# A nanobody against prefoldin subunit beta

The surface this nanobody covers is a helical stretch of prefoldin subunit beta from Thermoprotei, where a small hydrophobic patch sits among arginines and glutamates. Every structure and binding effect here is a model's prediction, and none is an experimental finding.

Target sequence: MAEQIPPELQNRIMHLQQLQNQLNMIRLQKQSVELELREVERVLRELQSIPANEILYKSLGHILVKTTKEKVEKELNERKEILELRLETLKRQEKHIETQFNDIRRKVTEELTKIYKVKQAS

Starting binder: DVQLQASGGGSVQAGGSLRLSCVASQNLFLDSFLGWYRQVPGSQRERVALIDAVEETYAGSVEGRFTISRDNAKNSIYLQMNNLKPEDSAVYYCRAMHQRSYWGQGTQVTVSS

Co-folded model of the target and the binder:
Amino acid sequence: MAEQIPPELQNRIMHLQQLQNQLNMIRLQKQSVELELREVERVLRELQSIPANEILYKSLGHILVKTTKEKVEKELNERKEILELRLETLKRQEKHIETQFNDIRRKVTEELTKIYKVKQAS
Amino acid sequence: DVQLQASGGGSVQAGGSLRLSCVASQNLFLDSFLGWYRQVPGSQRERVALIDAVEETYAGSVEGRFTISRDNAKNSIYLQMNNLKPEDSAVYYCRAMHQRSYWGQGTQVTVSS
Repeated sequence: MAEQIPPELQNRIMHLQQLQNQLNMIRLQKQSVELELREVERVLRELQSIPANEILYKSLGHILVKTTKEKVEKELNERKEILELRLETLKRQEKHIETQFNDIRRKVTEELTKIYKVKQAS
Repeated sequence: DVQLQASGGGSVQAGGSLRLSCVASQNLFLDSFLGWYRQVPGSQRERVALIDAVEETYAGSVEGRFTISRDNAKNSIYLQMNNLKPEDSAVYYCRAMHQRSYWGQGTQVTVSS
């Protein structure tokens, strides 16, 4: 059983597993960033109905600090921009690793197909 | 708070080069987004170049002519501007983003034809 898979091919299969784990981690991070981005966008929309002179409170853990609509909008727009940049970076990383994964998976599939065809013919 | 101090602007003939520098008051995290932006009067500030720990990105109008870099030992960000054109004339601002965003005060670049 172990003698049917050459060591080079075994190393490639191990590499696919490592790439899949990396993809899973990136996709979880991407999902987390997307969720926070949606929440920031929702709050910015809700703020549109609040008067400009309204007093707002910001949570800093154990305390609430008085703030303004203008300050909150500025902070949330900056957070939105940062989240958008992180999402762009994660998408590019995902694409790069997907390309590596697909290339190696194709080669592994071709080699395994050759091995099984030879065994069926003998 | 991070303070950013930009320098290196000036006047140059078209086709010339300038190198902008931006010094941060504190060490910058490796996963920070560091960038250069520019603004002409009456227009919105536009991103020219951005760098993080992984890659550099550029506006299409400057790609191939401008290079952003960072020197972590000096807490500095640079913009090398080659083959300058009159349309590159603007006030250039550096920016650092992590949890918050910080801006430098700007440095004027003027390119005469």

Residues are numbered sequentially along each chain, without an antibody numbering scheme. Each step changes the binder and is compared with the reference, the best design so far.

At the start, binder F33 (CDR1), L50 (CDR2) and M97 (CDR3) gather around target L85. On one side, binder D52 and E55 meet target T89 and R92. On the other, binder R95, Q99 and S101 meet target E81, R79 and E78, respectively.

## Step 1: E55Q, R100L, S101A

Q: What verdict would you give these changes for binding the target?

A: Neutral; predicted binding is flat, and the reference stays. In CDR2, Q55 swaps a salt bridge to target R92 for a hydrogen bond. In CDR3, position 100 still only grazes target I82, and A101 loosens its contact with target E78. Binder Y37 and M97 gain contacts with target E81, which may offset the losses.

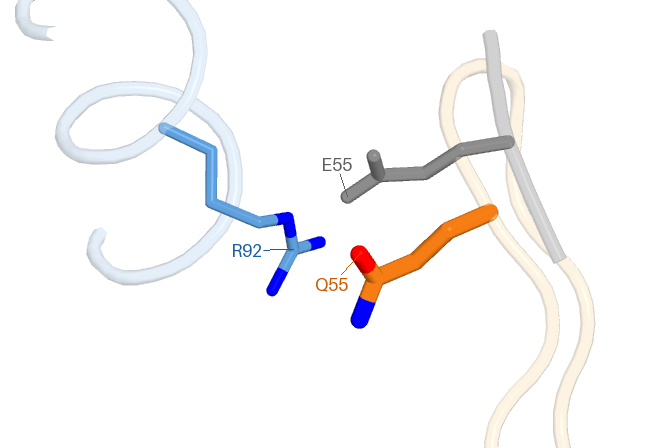
E55Q beside target R92, with the old side chain gray, the new one orange and target residues blue. The close-ups each come from a single predicted structure, whose polar contacts are dashed; the text counts only contacts that most of the models share.

## Step 2: F33I, M97W, R100S

Q: Do these changes undermine what the reference already does well?

A: Yes, severely, by the prediction, and the binder has no reliable placement. F33 lay against target L85 and R86, and M97 against target I82 and L85, while R100 was peripheral. Branched isoleucine and bulky tryptophan may fit this patch poorly, but neither is tested alone.

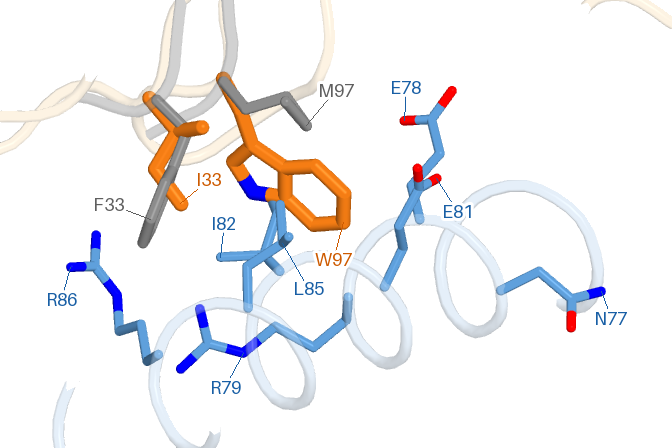
F33I and M97W laid onto the earlier pose, near target I82, L85 and R86.

## Step 3: F33Q

Q: Is F33Q harmful or helpful?

A: Very harmful, the model suggests, and no convincing complex forms. A polar amide replaces the ring that covered target L85 and R86. Since this is the only change, the site appears to need nonpolar surface at position 33.

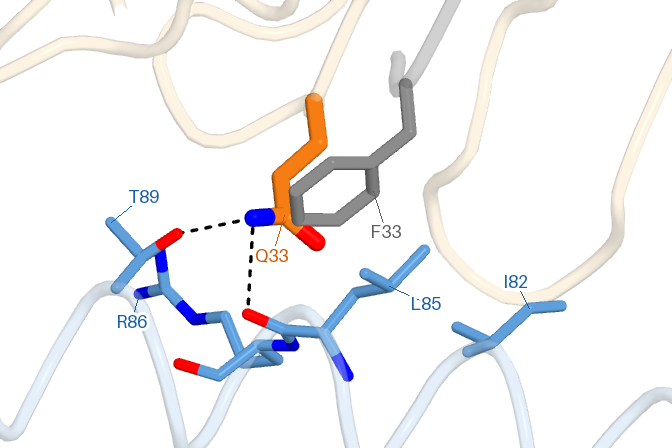
F33Q with target I82, L85, R86 and T89.

## Step 4: D31W, D52N, S101L

Q: Is this variant expected to bind less well than the reference?

A: Yes, weaker binding is predicted, and the binder's position is uncertain. D31 in CDR1 only brushed target R86, D52 hydrogen-bonded to target T89, and S101 rested on target E78. Added bulk or the loss of two negative charges could be responsible.

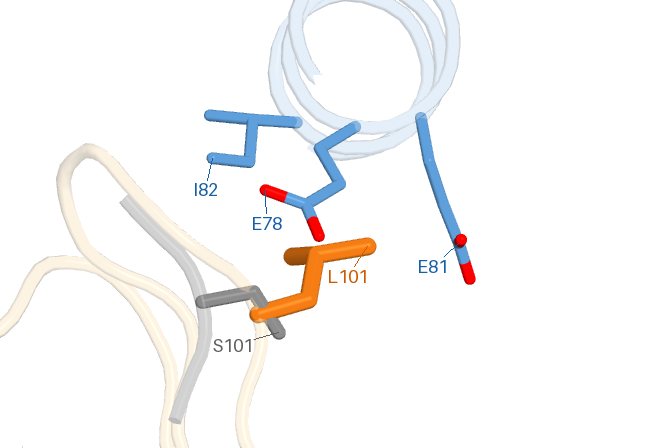
S101L with target E78, E81 and I82.

## Step 5: F33H, T57V, S101D

Q: What verdict would you give this combination?

A: Unfavourable; predicted binding falls sharply, with no dependable pose. Histidine offers target L85 a smaller, more polar ring, and D101 could repel target E78. T57 in CDR2 only skimmed target R92. The separate effects remain unknown.

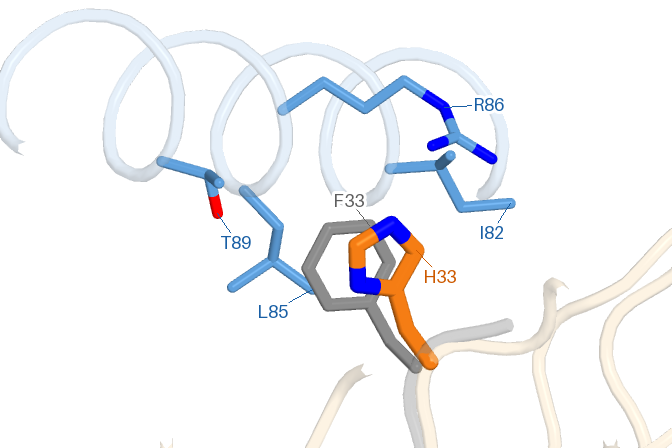
F33H laid onto the earlier pose, near target L85 and R86.

## Step 6: F33T

Q: Does F33T undermine the reference's hold on the target?

A: Yes, it is predicted to weaken it greatly, and the model cannot settle on a complex. Short and partly polar, threonine probably cannot cover target L85 and R86 as phenylalanine does.

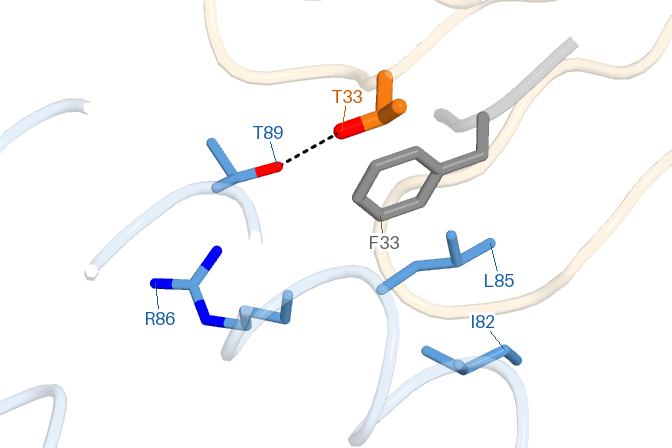
F33T with target I82, L85, R86 and T89.

## Step 7: R95N, H98D, Q99Y

Q: Are these CDR3 changes harmful or helpful?

A: Very harmful, as modelled, leaving the placement unresolved. Asparagine cannot keep R95's salt bridge to target E81, and tyrosine replaces the amide that hydrogen-bonded to target R79. H98 had only light contact with target R79, I82 and R86. Any of these changes could contribute.

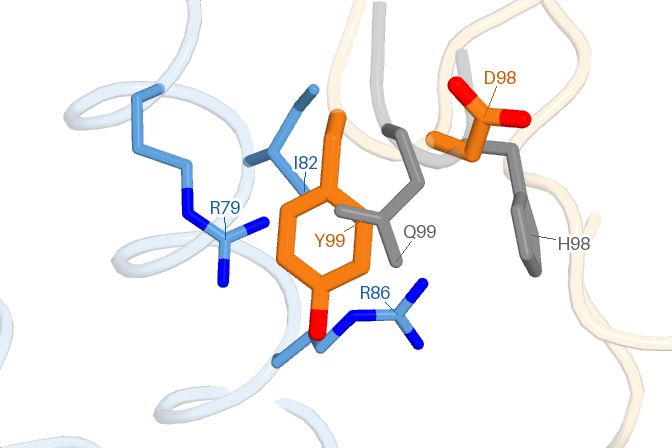
Q99Y and H98D laid onto the earlier pose, near target R79, I82 and R86.

## Step 8: H98N

Q: Is the H98N variant expected to bind less well than the reference?

A: Yes, weaker binding is expected, with no trustworthy pose. The histidine's faint contacts with target R79, I82 and R86 do not explain this. It may help shape CDR3.

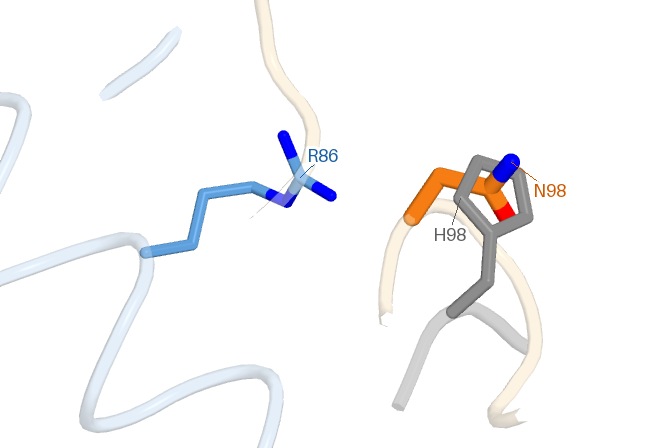
H98N beside target R86.

## Step 9: T57E

Q: What verdict would you give T57E?

A: Neutral; computed binding is flat, so the change is not kept. Where threonine hardly reached target R92, glutamate forms a salt bridge, but it also comes close to target E88. Attraction and repulsion plausibly cancel.

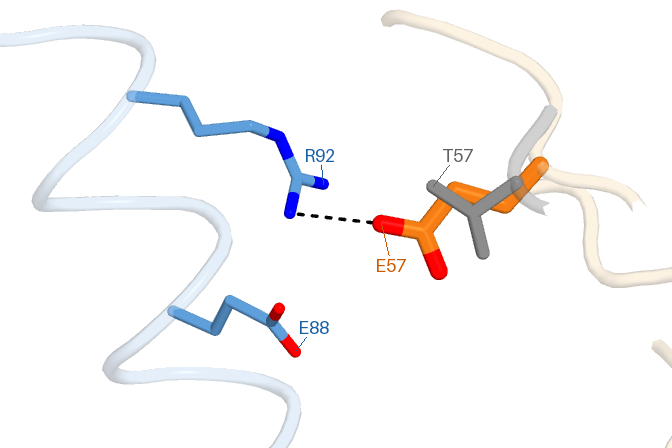
T57E with target E88 and R92.

## Step 10: F29P, A53S

Q: Do these changes undermine what the reference does well?

A: No, they are predicted to build on it, and this variant becomes the reference. Neither position 29 in CDR1 nor 53 in CDR2 touches the target steadily, before or after, so contacts do not explain the gain. Proline might stiffen its loop and serine might suit an exposed position.

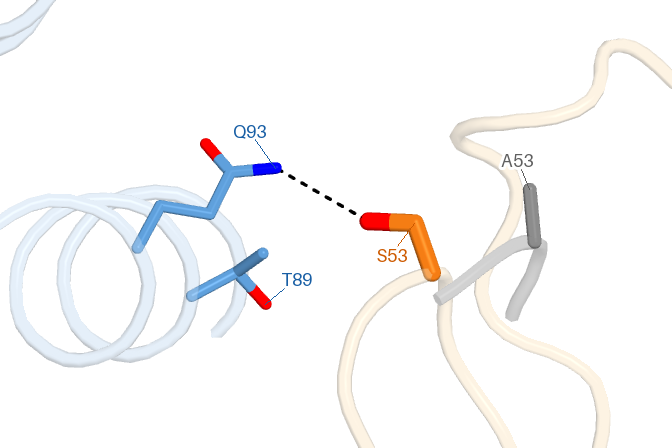
A53S with target T89 and Q93.

## Step 11: S53D, M97L, Q99E

Q: Is this combination harmful or helpful?

A: Harmful, by the prediction. D53 comes just within reach of target R86. L97 keeps target I82 but trades L85 for E81, while binder L50 gains contact with target L85. E99 loses the hydrogen bond to target R79 and sits loosely by target E78 and I82. Poorer CDR3 contacts may outweigh the gains.

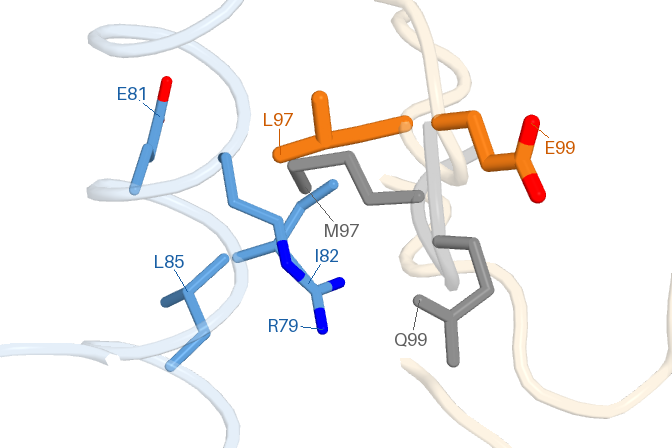
M97L and Q99E with target R79, E81, I82 and L85.

## Step 12: F33Y, Q99E

Q: Is this variant expected to bind less well than the reference?

A: No, comparable binding is predicted, and the reference stays. Y33 keeps a ring against target L85 and R86, adding hydrogen bonds to their backbone and to target T89. This time E99 forms a salt bridge with target R79, replacing a hydrogen bond. Binder D31 loses a backbone hydrogen bond to target R86, and the new polar contacts bring no net gain.

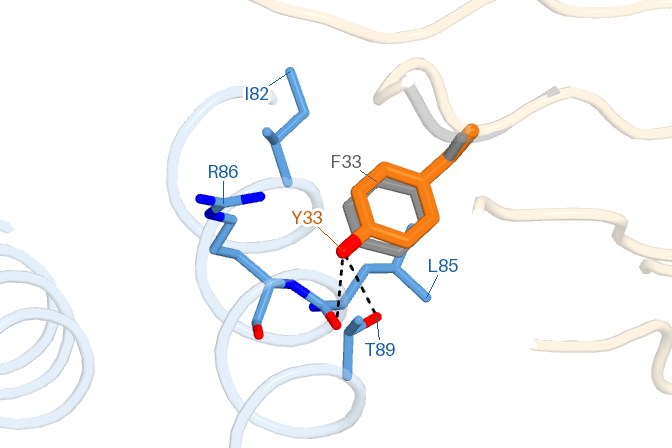
F33Y with target I82, L85, R86 and T89.

## Step 13: R95M, Q99R

Q: What verdict would you give this pair?

A: Unfavourable; predicted binding drops steeply, and no clear pose emerges. Methionine cannot form the salt bridge to target E81, and R99 puts a positive charge where glutamine bonded to target R79. Lost attraction and new repulsion are both plausible causes.

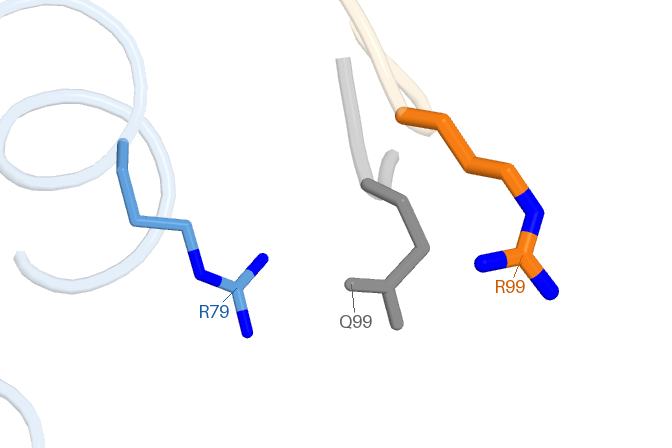
Q99R beside target R79.

## Step 14: V54D

Q: Does V54D undermine what the reference does well?

A: No, it is predicted to improve on it and is carried forward. Valine in CDR2 rested on target T89 and Q93; aspartate only brushes these and target R92, while binder L50 gains contact with target L85. A negative charge may suit this polar edge, though no salt bridge appears at position 54.

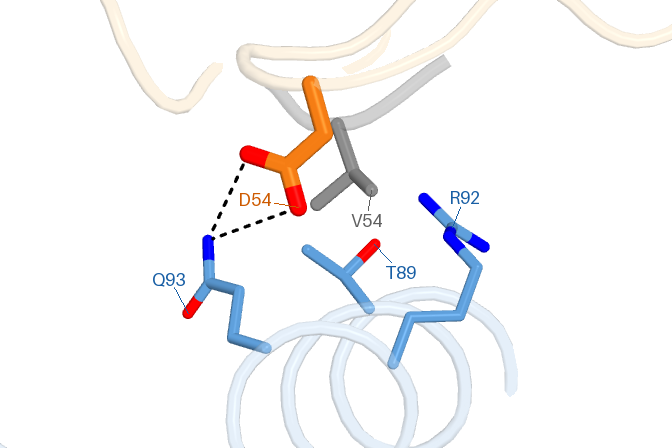
V54D with target T89, R92 and Q93.

## Step 15: S101G

Q: Is S101G harmful or helpful?

A: Neither, the model suggests, so serine stays. Glycine replaces packing against target E78 with a backbone hydrogen bond. Binder Y37, R47 and M97 gain contacts with target E81, while Q99 loses its bond to target R79. The serine side chain seems dispensable.

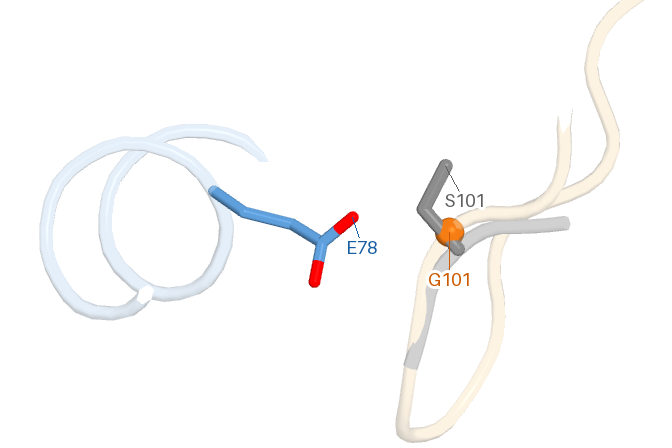
S101G beside target E78.

## Step 16: F33L, D52G, D54V

Q: Is this variant expected to bind less well than the reference?

A: No; better binding is expected, and it becomes the reference. The binder shifts on the target. L33 keeps target L85 and R86 but leaves T89, and G52 gives up aspartate's bonds to target T89 and R92. The restored V54 now lies against a different helical stretch, at target M25, I26 and Q29.

Binder S53 gains a hydrogen bond to target R86, and framework R47 pairs with target E88, despite nearing target R92. The salt bridges from binder E55 to target R92 and binder R95 to target E81 disappear. Smaller side chains at 33 and 52 may permit the shift, giving valine a more hydrophobic setting than before, but no single change can take the credit.

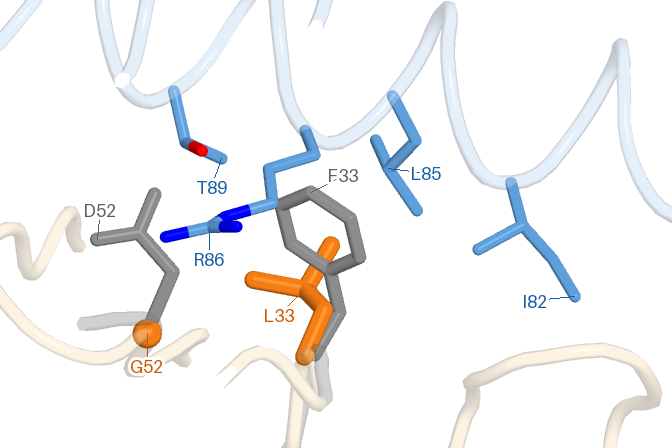
F33L and D52G, with the old binder laid onto the new pose, near target L85, R86 and T89.

## Step 17: S101I

Q: What verdict would you give S101I?

A: Unfavourable; predicted binding falls a long way, and the pose becomes unreliable. S101 was hydrogen-bonding to target E78 through its backbone. A bulky, branched side chain probably hinders that close approach, consistent with the tolerance of alanine and glycine earlier.

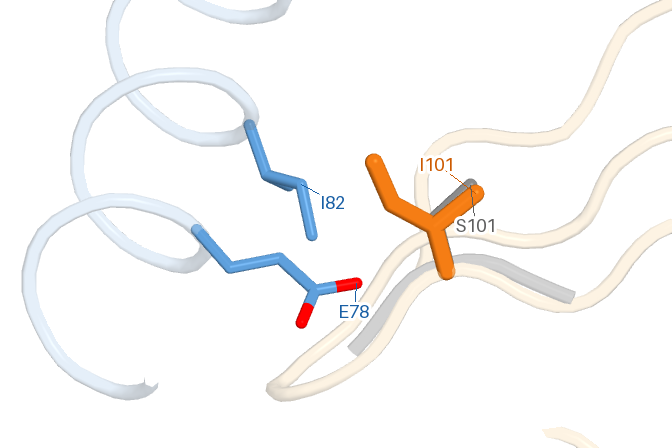
S101I laid onto the earlier pose, near target E78 and I82.

## Step 18: D31E, L33F, R100P

Q: Do these changes undermine what the reference does well?

A: Yes, heavily, according to the model, which finds no secure placement. D31's backbone bonded to target R86, L33 covered target L85 and R86, and R100 lay against target E78. Phenylalanine may no longer fit the shifted pose, or proline may distort CDR3; these effects cannot be separated from that of D31E.

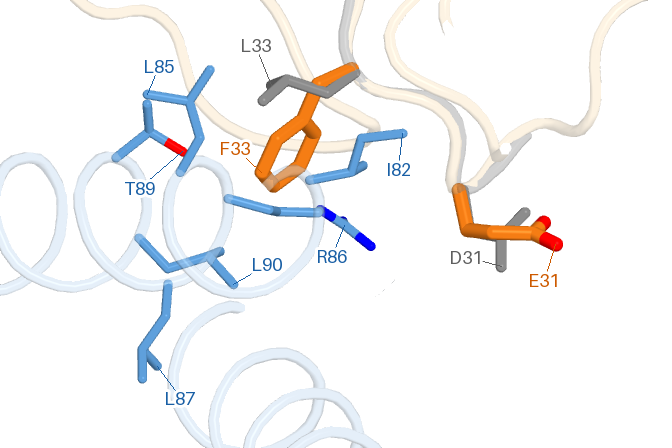
L33F and D31E laid onto the earlier pose, near target L85, R86 and T89.

## The resulting design

The best design comes from step 16 and differs from the start by F29P, F33L, D52G and A53S. It is predicted to bind far better than the start, with moderate confidence in its interface.

Final binder: DVQLQASGGGSVQAGGSLRLSCVASQNLPLDSLLGWYRQVPGSQRERVALIGSVEETYAGSVEGRFTISRDNAKNSIYLQMNNLKPEDSAVYYCRAMHQRSYWGQGTQVTVSS

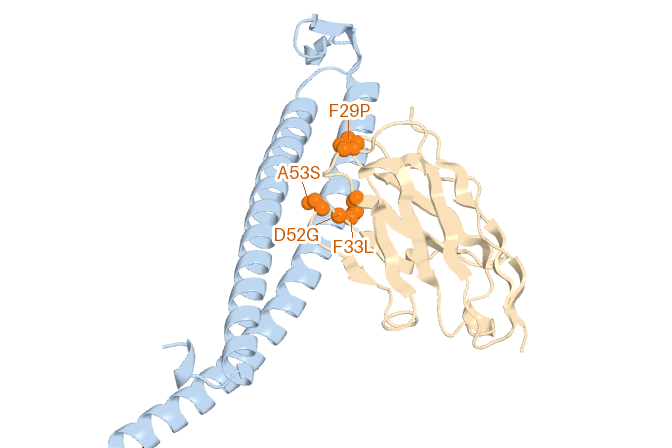
The whole final complex, with the target pale blue, the binder pale orange and side chains that differ from the start as orange spheres.

## What this target wants

The predictions favor a hydrophobic centre, with binder L33, L50 and M97 around target L85 and I82. Position 33 needs substantial nonpolar surface: phenylalanine or tyrosine in the original pose, leucine in the shifted one. Avoid glutamine and threonine there.

In CDR2, the favored choice depends on the pose. Aspartate suits position 54 beside target T89 and Q93, whereas valine, accompanied by L33 and G52, reaches target M25, I26 and Q29. In that shifted pose, target R86 takes a salt bridge from binder E55 and hydrogen bonds from S53 and the D31 backbone. Binder R47 pairs with target E88, while T57 and the Y58 backbone meet target R92.

In CDR3, the predictions favor histidine at 98 and a small, uncharged residue at 101, whose backbones bond to target R79 and E78. Avoid bulk at 101, and be wary of positive charge at 99 or of replacing R95, though those two are tested only in combinations. On this surface of mixed charges, an added salt bridge is no guarantee of better predicted binding.